User: The target is a NUDIX domain-containing protein from Bacillota: MLEKLQGRKPTLIDMESYRRSAVVIPLMETENGYEVLFEVRAIGLKHQPGEICFPGGGCDRGEMPEAAALREICEELLLSSDQVLLEAPMDIFVSPFNMVIYPYLGTLKSYEGTYSRDEVLEIFTVPLRFFMENEPGIYYNKVYTEPPENFPWDKVRGGYRYRWNTGTYPVLFYEYKDRVIWGITARIMRNTVQLMRAAGWRIE

The starting design is a nanobody: QVQLVETGGGLVQPGGSLRLSCTASGFTYRIRLMTWYRQAPGKQRELVAVIKIGDGYANYTDSVRGRFTISRDNTKNMVYLQMNSLKPEDTAVYYCNVNTGGSWGQGTQVTVSS

Predicted starting complex, target first:
Amino acid sequence: MLEKLQGRKPTLIDMESYRRSAVVIPLMETENGYEVLFEVRAIGLKHQPGEICFPGGGCDRGEMPEAAALREICEELLLSSDQVLLEAPMDIFVSPFNMVIYPYLGTLKSYEGTYSRDEVLEIFTVPLRFFMENEPGIYYNKVYTEPPENFPWDKVRGGYRYRWNTGTYPVLFYEYKDRVIWGITARIMRNTVQLMRAAGWRIE
Amino acid sequence: QVQLVETGGGLVQPGGSLRLSCTASGFTYRIRLMTWYRQAPGKQRELVAVIKIGDGYANYTDSVRGRFTISRDNTKNMVYLQMNSLKPEDTAVYYCNVNTGGSWGQGTQVTVSS
């Protein structure tokens, strides 16, 4: 019985209830160094139309996040798979809103500014140096729990006066020219910068 | 400092029309696109229409497609939203924006009621 559990690698509790997504942090090498590519989401999209994000999307059932990231960037930017090299997995983002995002640092080859109008309103780039040299603004949302009306207070020691844990949720802001890159996208970008610095990346 | 001024709102009966105008000034970057957003009471601001300056590509959220038309005066930094066949659910404060930037004007109130 217990031998069948030995050697397993743990995962997250309730992971099956989480919405899984994967994104690519796309780097484009230019004569002036690397640039990071962002999308502005198309107006017709169900979720977050007109917002700035990395290329990516939901993972299909049974699909590995790396495969989802590659599939989505190719669909959105009208790229063939040989134009995208996923260089490294970045740290996984887990939100308090039942969402997990698997980011991948990648490089684009021969990208000519193409994109699907169904999914992308516009694309733009920001020098990687900007993120290396500038700290984002940081603001902290407070996170509370709100029990349902039918919550069984009579089964809880302390009753309705039970002190629930609270938390904070950082919201980051990068401002580059007329662009405001914020929220989850900004958190992933800053974490990526931190990982690149730890790996010995030098600002060029 | 980017300054955005929306005008043209008002009270109108269902089925009526309004034309909103937006003037943008103080920008230091080339305008690539102009947008209209709206915010109903108690709701988040939502994107309604977009027009790209270079090729004139325009698009709309499903709830207004066929009823609203976004346009721009090529000789001015002005954008318009022609709103036809107005419905009570179109009641909101309407805001314009340039290049999906972080600057906002005060907006213009549109109220559709019988």
């Amino acid at each position: 019985m217990l031998e069948k559990l030995q050697g397993r690698k743990p995962t997250l509790i309730d992971m099956e209830s989480y919405r899984r997504s994967a994104v690519v942090i796309p780097l484009m090498e230019t004569e002036n160094g690397y640039e990071v590519l962002f999308e502005v989401r198309a107006i017709g999209l169900k979720h977050q139309p007109g917002e700035i994000c990395f290329p990516g999307g939901g993972c299909d059932r049974g699909e590995m996040p790396e495969a989802a990231a590659l599939r989505e960037i190719c669909e959105e930017l009208l790229l063939s798979s040989d134009q995208v090299l996923l260089e490294a997995p970045m740290d996984i983002f887990v939100s308090p809103f039942n969402m997990v995002i698997y980011p991948y640092l990648g490089t684009l080859k021969s990208y000519e500014g193409t994109y699907s109008r169904d999914e992308v309103l516009e694309i733009f780039t920001v020098p990687l140096r900007f993120f290396m040299e500038n700290e984002p603004g940081i603001y902290y949302n407070k996170v509370y729990t709100e029990p349902p009306e039918n919550f069984p207070w009579d089964k809880v020691r302390g009753g309705y006066r039970y002190r629930w844990n609270t938390g904070t949720y950082p919201v980051l802001f990068y401002e580059y020219k007329d662009r405001v890159i914020w929220g989850i996208t900004a958190r992933i970008m800053r974490n990526t910068v931190q990982l690149m610095r730890a790996a010995g990346w030098r600002i060029e | 400092q980017v300054q955005l001024v929306e005008t043209g709102g008002g009270l109108v009966q269902p089925g009526g029309s309004l034309r909103l105008s937006c003037t943008a000034s103080g920008f230091t970057y080339r305008i690539r696109l102009m947008t209209w957003y709206r915010q109903a009471p108690g709701k988040q601001r939502e994107l309604v229409a977009v027009i790209k300056i270079g090729d004139g590509y325009a698009n709309y959220t499903d709830s207004v497609r066929g009823r609203f038309t976004i346009s721009r005066d090529n000789t001015k930094n002005m954008v318009y939203l022609q709103m036809n066949s107005l419905k009570p659910e179109d009641t909101a404060v309407y805001y314009c924006n340039v290049n999906t930037g972080g600057s906002w004007g005060q907006g213009t109130q549109v109220t559709v009621s019988s």

How does it sit on the target?

Expert: Numbering runs sequentially along each chain, with no antibody scheme. The binder's CDR1 and CDR3 face the target's charged E122, D178 and R179. CDR2 meets the target's Y115, R117, L121 and I43, and the binder's framework L47 also rests on I43. All structures and outcomes here are computed by structure prediction, with nothing measured in a lab. Each trial is compared with the incumbent, the best design so far.

User: The binder's Y29, in CDR1, lies against the target's K177 and D178. What is Y29S likely to do to binding?

Expert: Likely diminish it, so the starting design stays. The prediction no longer settles on a pose. Serine is probably too small to replace the ring's contact with that loop.

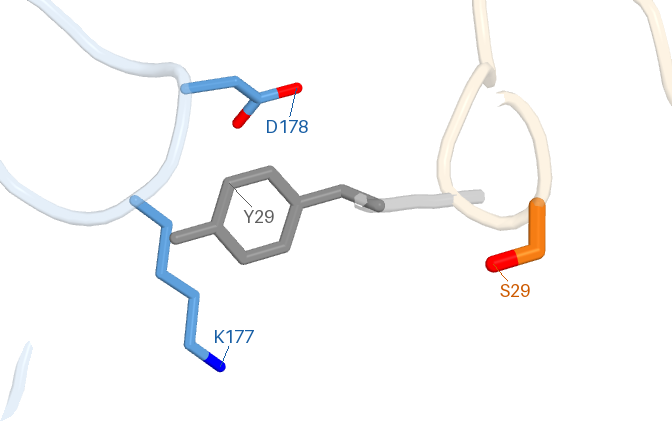
Y29S, overlaid on the earlier pose near the target's K177 and D178, with the old side chain gray, the new one orange and target residues blue. The close-ups each come from a single predicted structure, whose polar contacts are dashed; a bond that most other predictions lack is treated as absent in the text.

User: Besides Y29 on that loop, the binder's D55 in CDR2 forms a salt bridge with the target's R117, and its N99 in CDR3 hydrogen-bonds to D178. Would Y29V+D55S+N99D hurt its grip?

Expert: Yes, predicted binding weakens greatly, and no reliable pose emerges. Losing the ring, losing the salt bridge and placing an acid beside D178 could each contribute.

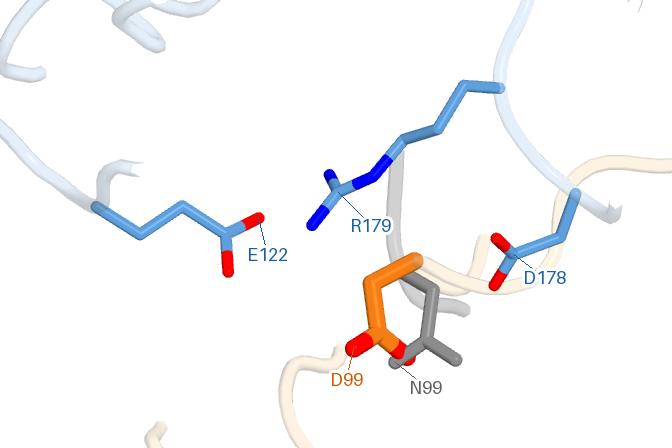
N99D, overlaid on the earlier pose near the target's E122, D178 and R179.

User: The binder's R32, in CDR1, forms salt bridges with the target's E122 and D178, close to the like-charged R179. Rank R32F against the incumbent.

Expert: The incumbent is predicted to bind far more strongly. The variant's placement is uncertain, presumably because phenylalanine offers the two acids neither charge nor hydrogen bonds.

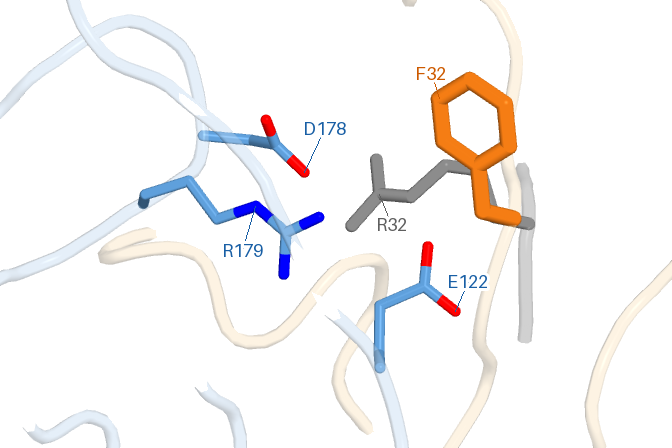
R32F beside the target's E122, D178 and R179.

User: The binder's G102, in CDR3, only grazes the target's D178 and V180. What is your best estimate for G102Y?

Expert: It strengthens binding greatly, by this estimate, and becomes the incumbent. The tyrosine packs against the target's V180 and hydrogen-bonds to its backbone, which plausibly gives CDR3 an anchor it lacked.

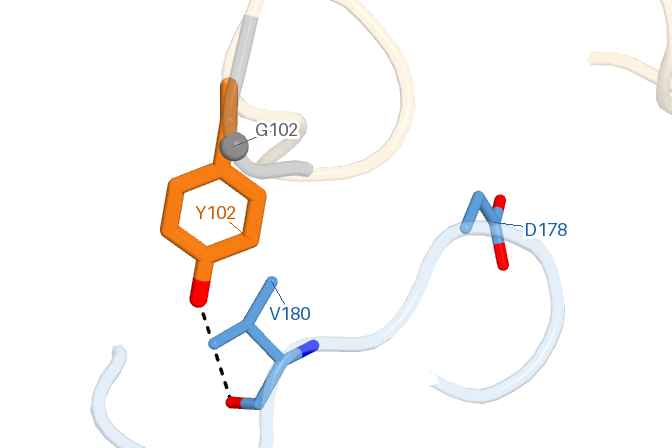
G102Y beside the target's D178 and V180.

User: Back to the binder's R32, paired with the target's E122 and D178. Is R32E worse at binding than the incumbent?

Expert: Yes, far worse in the prediction. The salt bridges vanish and the glutamate sits near E122, where repulsion is likely. The binder's Y29, N99 and T100 find new hydrogen bonds to D178 or R179, but N99 loses its bond to D178 and K52 stops packing on the target's L121.

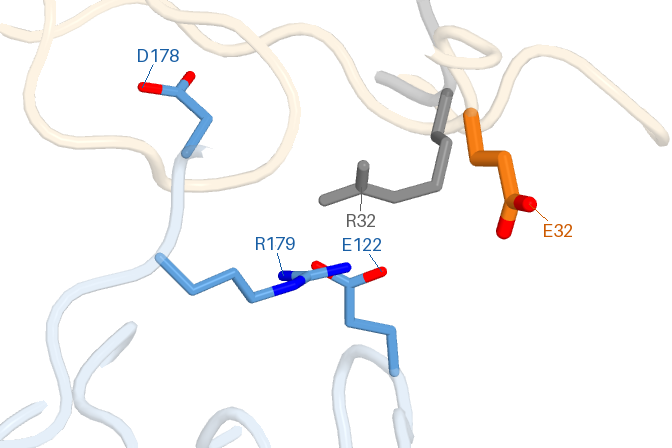
R32E beside the target's E122, D178 and R179.

User: The binder's N99 hydrogen-bonds to the target's D178. What is N99S likely to do?

Expert: Likely diminish binding severely, with no dependable pose. Serine can hydrogen-bond too, but it is shorter and may not reach the acid.

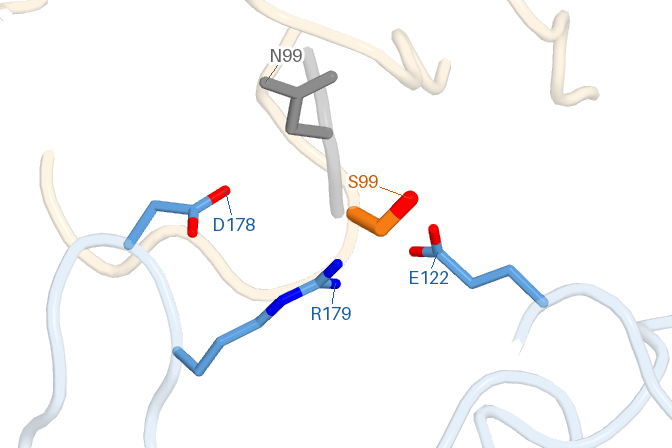
N99S beside the target's E122, D178 and R179.

User: The binder's K52, in CDR2, hydrogen-bonds to the target's Y115 and the backbone of L121, packs on L121 and lies near R117. Would K52R hurt the grip?

Expert: Yes, it is expected to weaken binding. Arginine keeps the hydrogen bonds and stays near the like-charged R117, but loses the packing on L121. Its broader tip may fit less well there.

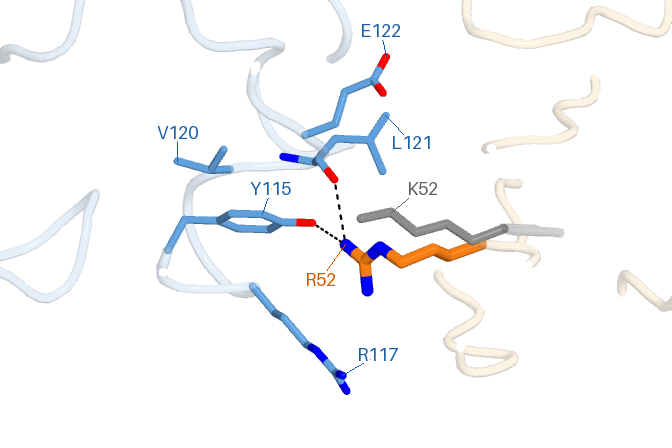
K52R among the target's Y115, R117, L121 and E122.

User: The binder's R30 in CDR1 has no lasting contact, Y57 in CDR2 rests on the target's R117, and T100 in CDR3 now only brushes E122 and R179. How does R30K+Y57F+T100F rank?

Expert: The two look equivalent in the prediction, so the incumbent stays. K30 remains out of contact, F57 lies against the target's R117 and L121, and F100 reaches V40 and L121. The binder's N59 also gains a hydrogen bond to the backbone of the target's I43. The contacts don't explain why these additions bring no gain.

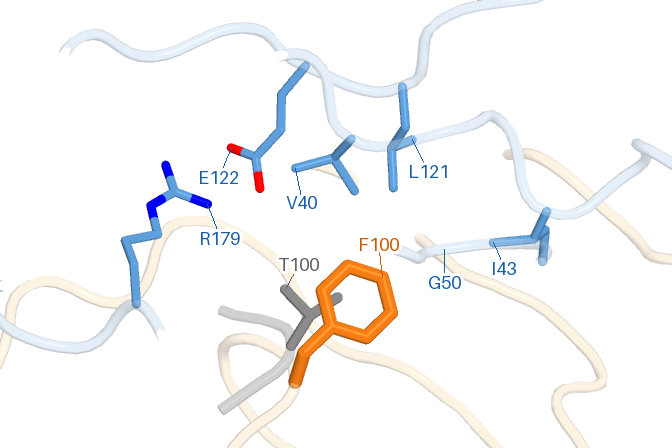
T100F near the target's V40, G50, L121 and E122.

User: The binder's V50, in CDR2, packs against the target's I43 and L121. Does V50T strengthen, weaken or preserve binding?

Expert: It weakens it sharply, by this estimate, leaving the pose unresolved. Threonine has nearly valine's shape, so the likely cost is a hydroxyl placed against two hydrophobic side chains.

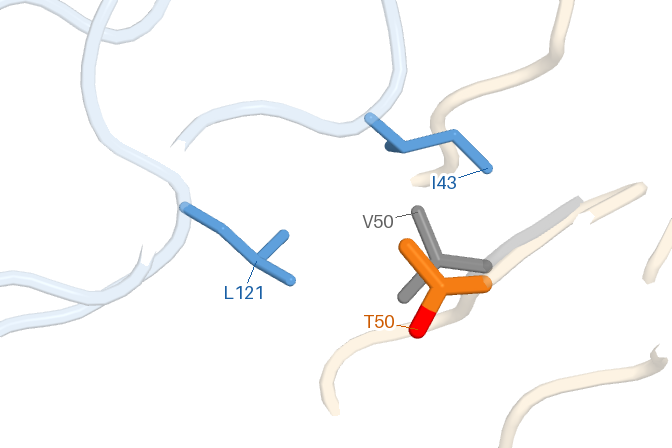
V50T beside the target's I43 and L121.

User: The binder's Y102 packs on the target's V180 and bonds to its backbone. Is Y102D worse than the incumbent?

Expert: Yes, it is predicted to be much worse, and cannot be placed with confidence. Aspartate removes the ring and brings negative charge near the target's D178, which may repel it.

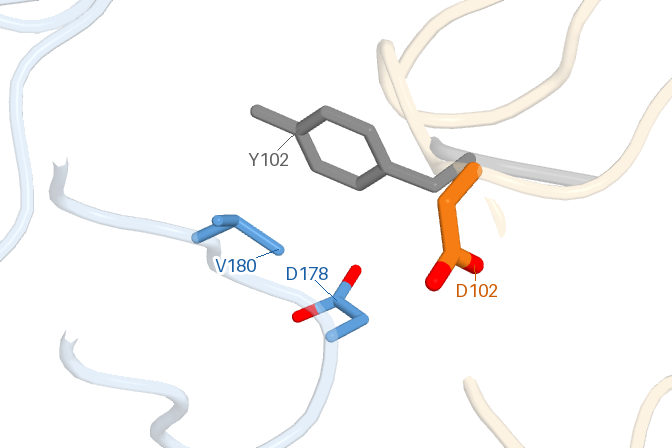
Y102D beside the target's D178 and V180.

User: The binder's L33 in CDR1 contacts the target's L121 and E122. In CDR2, Y57 rests on R117 and N59 on I43. What is L33I+Y57V+N59D likely to do?

Expert: Likely diminish binding. I33 and D59 keep their predecessors' partners, while V57 loses touch with the target. The missing ring is a reasonable suspect, though this trial doesn't isolate it.

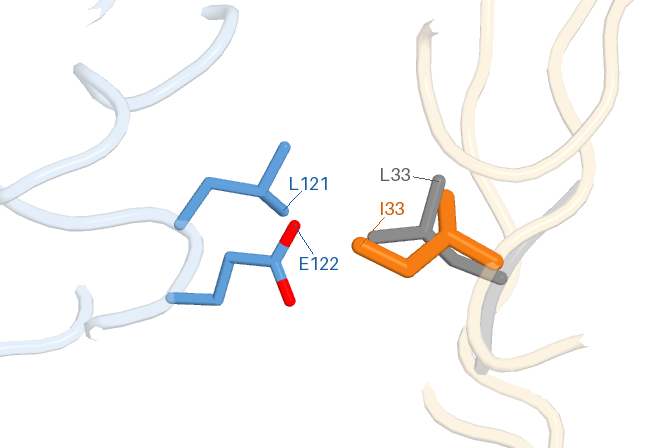
L33I beside the target's L121 and E122.

User: The binder's Y29 sits on the target's K177 and D178, R32 pairs with E122 and D178, and Y102 holds V180. Would Y29F+R32E+Y102N hurt the grip?

Expert: Yes, modelled binding weakens greatly. F29 makes no steady contact and E32 faces the like-charged E122, although N102 packs on V180 and hydrogen-bonds to D178. The binder's K52 loses hold of the target's L121, and N99 trades its bond with D178 for one with R179. R32E alone gave a large predicted loss, so the other changes are hard to judge.

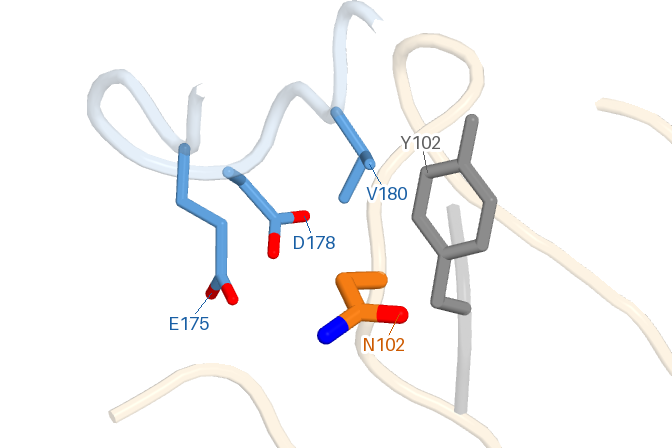
Y102N near the target's E175, D178 and V180.

User: The binder's D55 forms a salt bridge with the target's R117. Which binds more strongly, D55P or the incumbent?

Expert: The incumbent, according to the prediction. Proline makes no lasting contact. The lost charge pair is the simplest explanation, though proline may also constrain the loop.

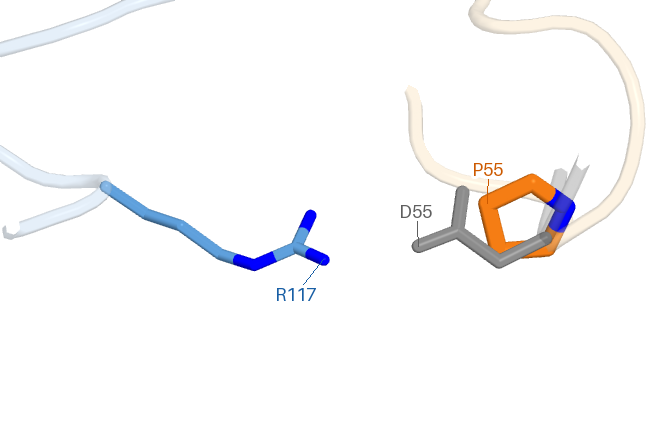
D55P beside the target's R117.

User: The binder's I53, in CDR2, has no steady contact, T100 skims the target's E122 and R179, and Y102 holds V180. What is your estimate for I53T+T100F+Y102G?

Expert: It strengthens binding, by this estimate, and becomes the incumbent. F100 packs on the target's V40, G50 and L121, while T53 and G102 make no steady contact. The binder's R32 gains packing on R179, and Y57 on L121. T100F brought no gain in the trial that kept Y102, so the two rings may be alternative anchors for CDR3, but no change here can be credited alone.

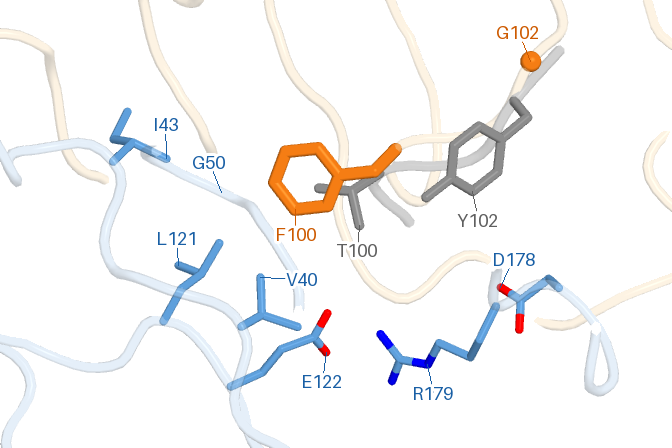
T100F+Y102G near the target's V40, G50, L121 and D178.

User: The binder's Y57 now lies against the target's R117 and L121. Is Y57R worse?

Expert: Yes, far worse as modelled, with no convincing pose. Arginine removes the ring and would put positive charge beside R117, probably a poor match.

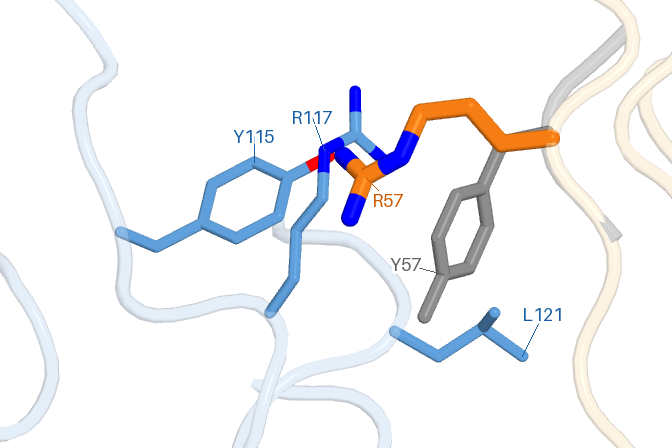
Y57R, overlaid on the earlier pose near the target's Y115, R117 and L121.

User: The binder's R32 pairs with the target's E122 and D178 and packs on R179, L33 now just grazes L121 and E122, and Y57 rests on R117 and L121. What is R32F+L33F+Y57F likely to do?

Expert: Likely diminish binding greatly, and the pose becomes uncertain. R32F alone was very damaging in the starting design's prediction, so it may suffice to explain this.

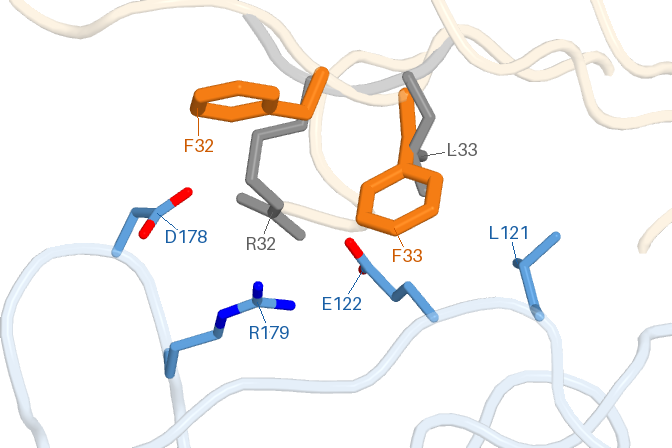
R32F+L33F, overlaid on the earlier pose near the target's L121, E122, D178 and R179.

User: Which design is best overall?

Expert: The one carrying I53T+T100F relative to the start, with position 102 back to glycine. Its interface is confidently modelled, and it is predicted to bind far better than the starting design.

Its sequence is: QVQLVETGGGLVQPGGSLRLSCTASGFTYRIRLMTWYRQAPGKQRELVAVIKTGDGYANYTDSVRGRFTISRDNTKNMVYLQMNSLKPEDTAVYYCNVNFGGSWGQGTQVTVSS

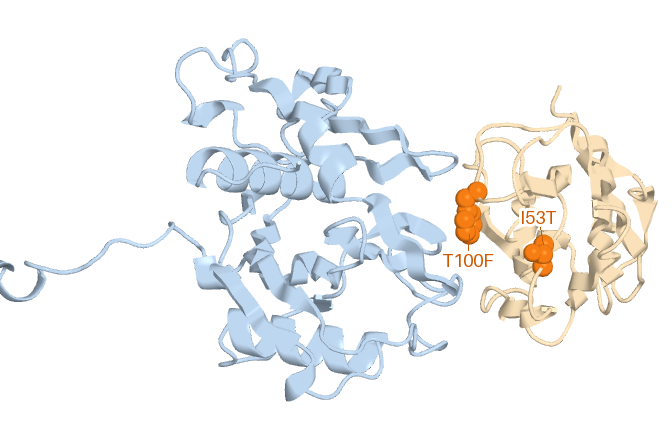
The final complex, with the target pale blue, the binder pale orange and side chains that differ from the start as orange spheres.

User: What does this target want from a binder?

Expert: The predictions favor complementary charges around a hydrophobic patch. The target's E122 and D178 are best met by arginine at binder position 32, with N99 bonding to D178 and Y29 resting against it. The target's R117 suits an aspartate at 55 and an aromatic ring at 57, while lysine at 52 reaches Y115 and L121.

The target's I43 and L121 favor a nonpolar side chain at binder position 50. CDR3 appears to benefit from an aromatic anchor, either Y102 on the target's V180 or, in the best design, F100 on V40, G50 and L121.

The predictions argue against acids at binder positions 32 and 102, phenylalanine at 32, arginine at 57, proline at 55 and serine at 29. Even the mild-looking V50T, K52R and N99S are expected to cost binding.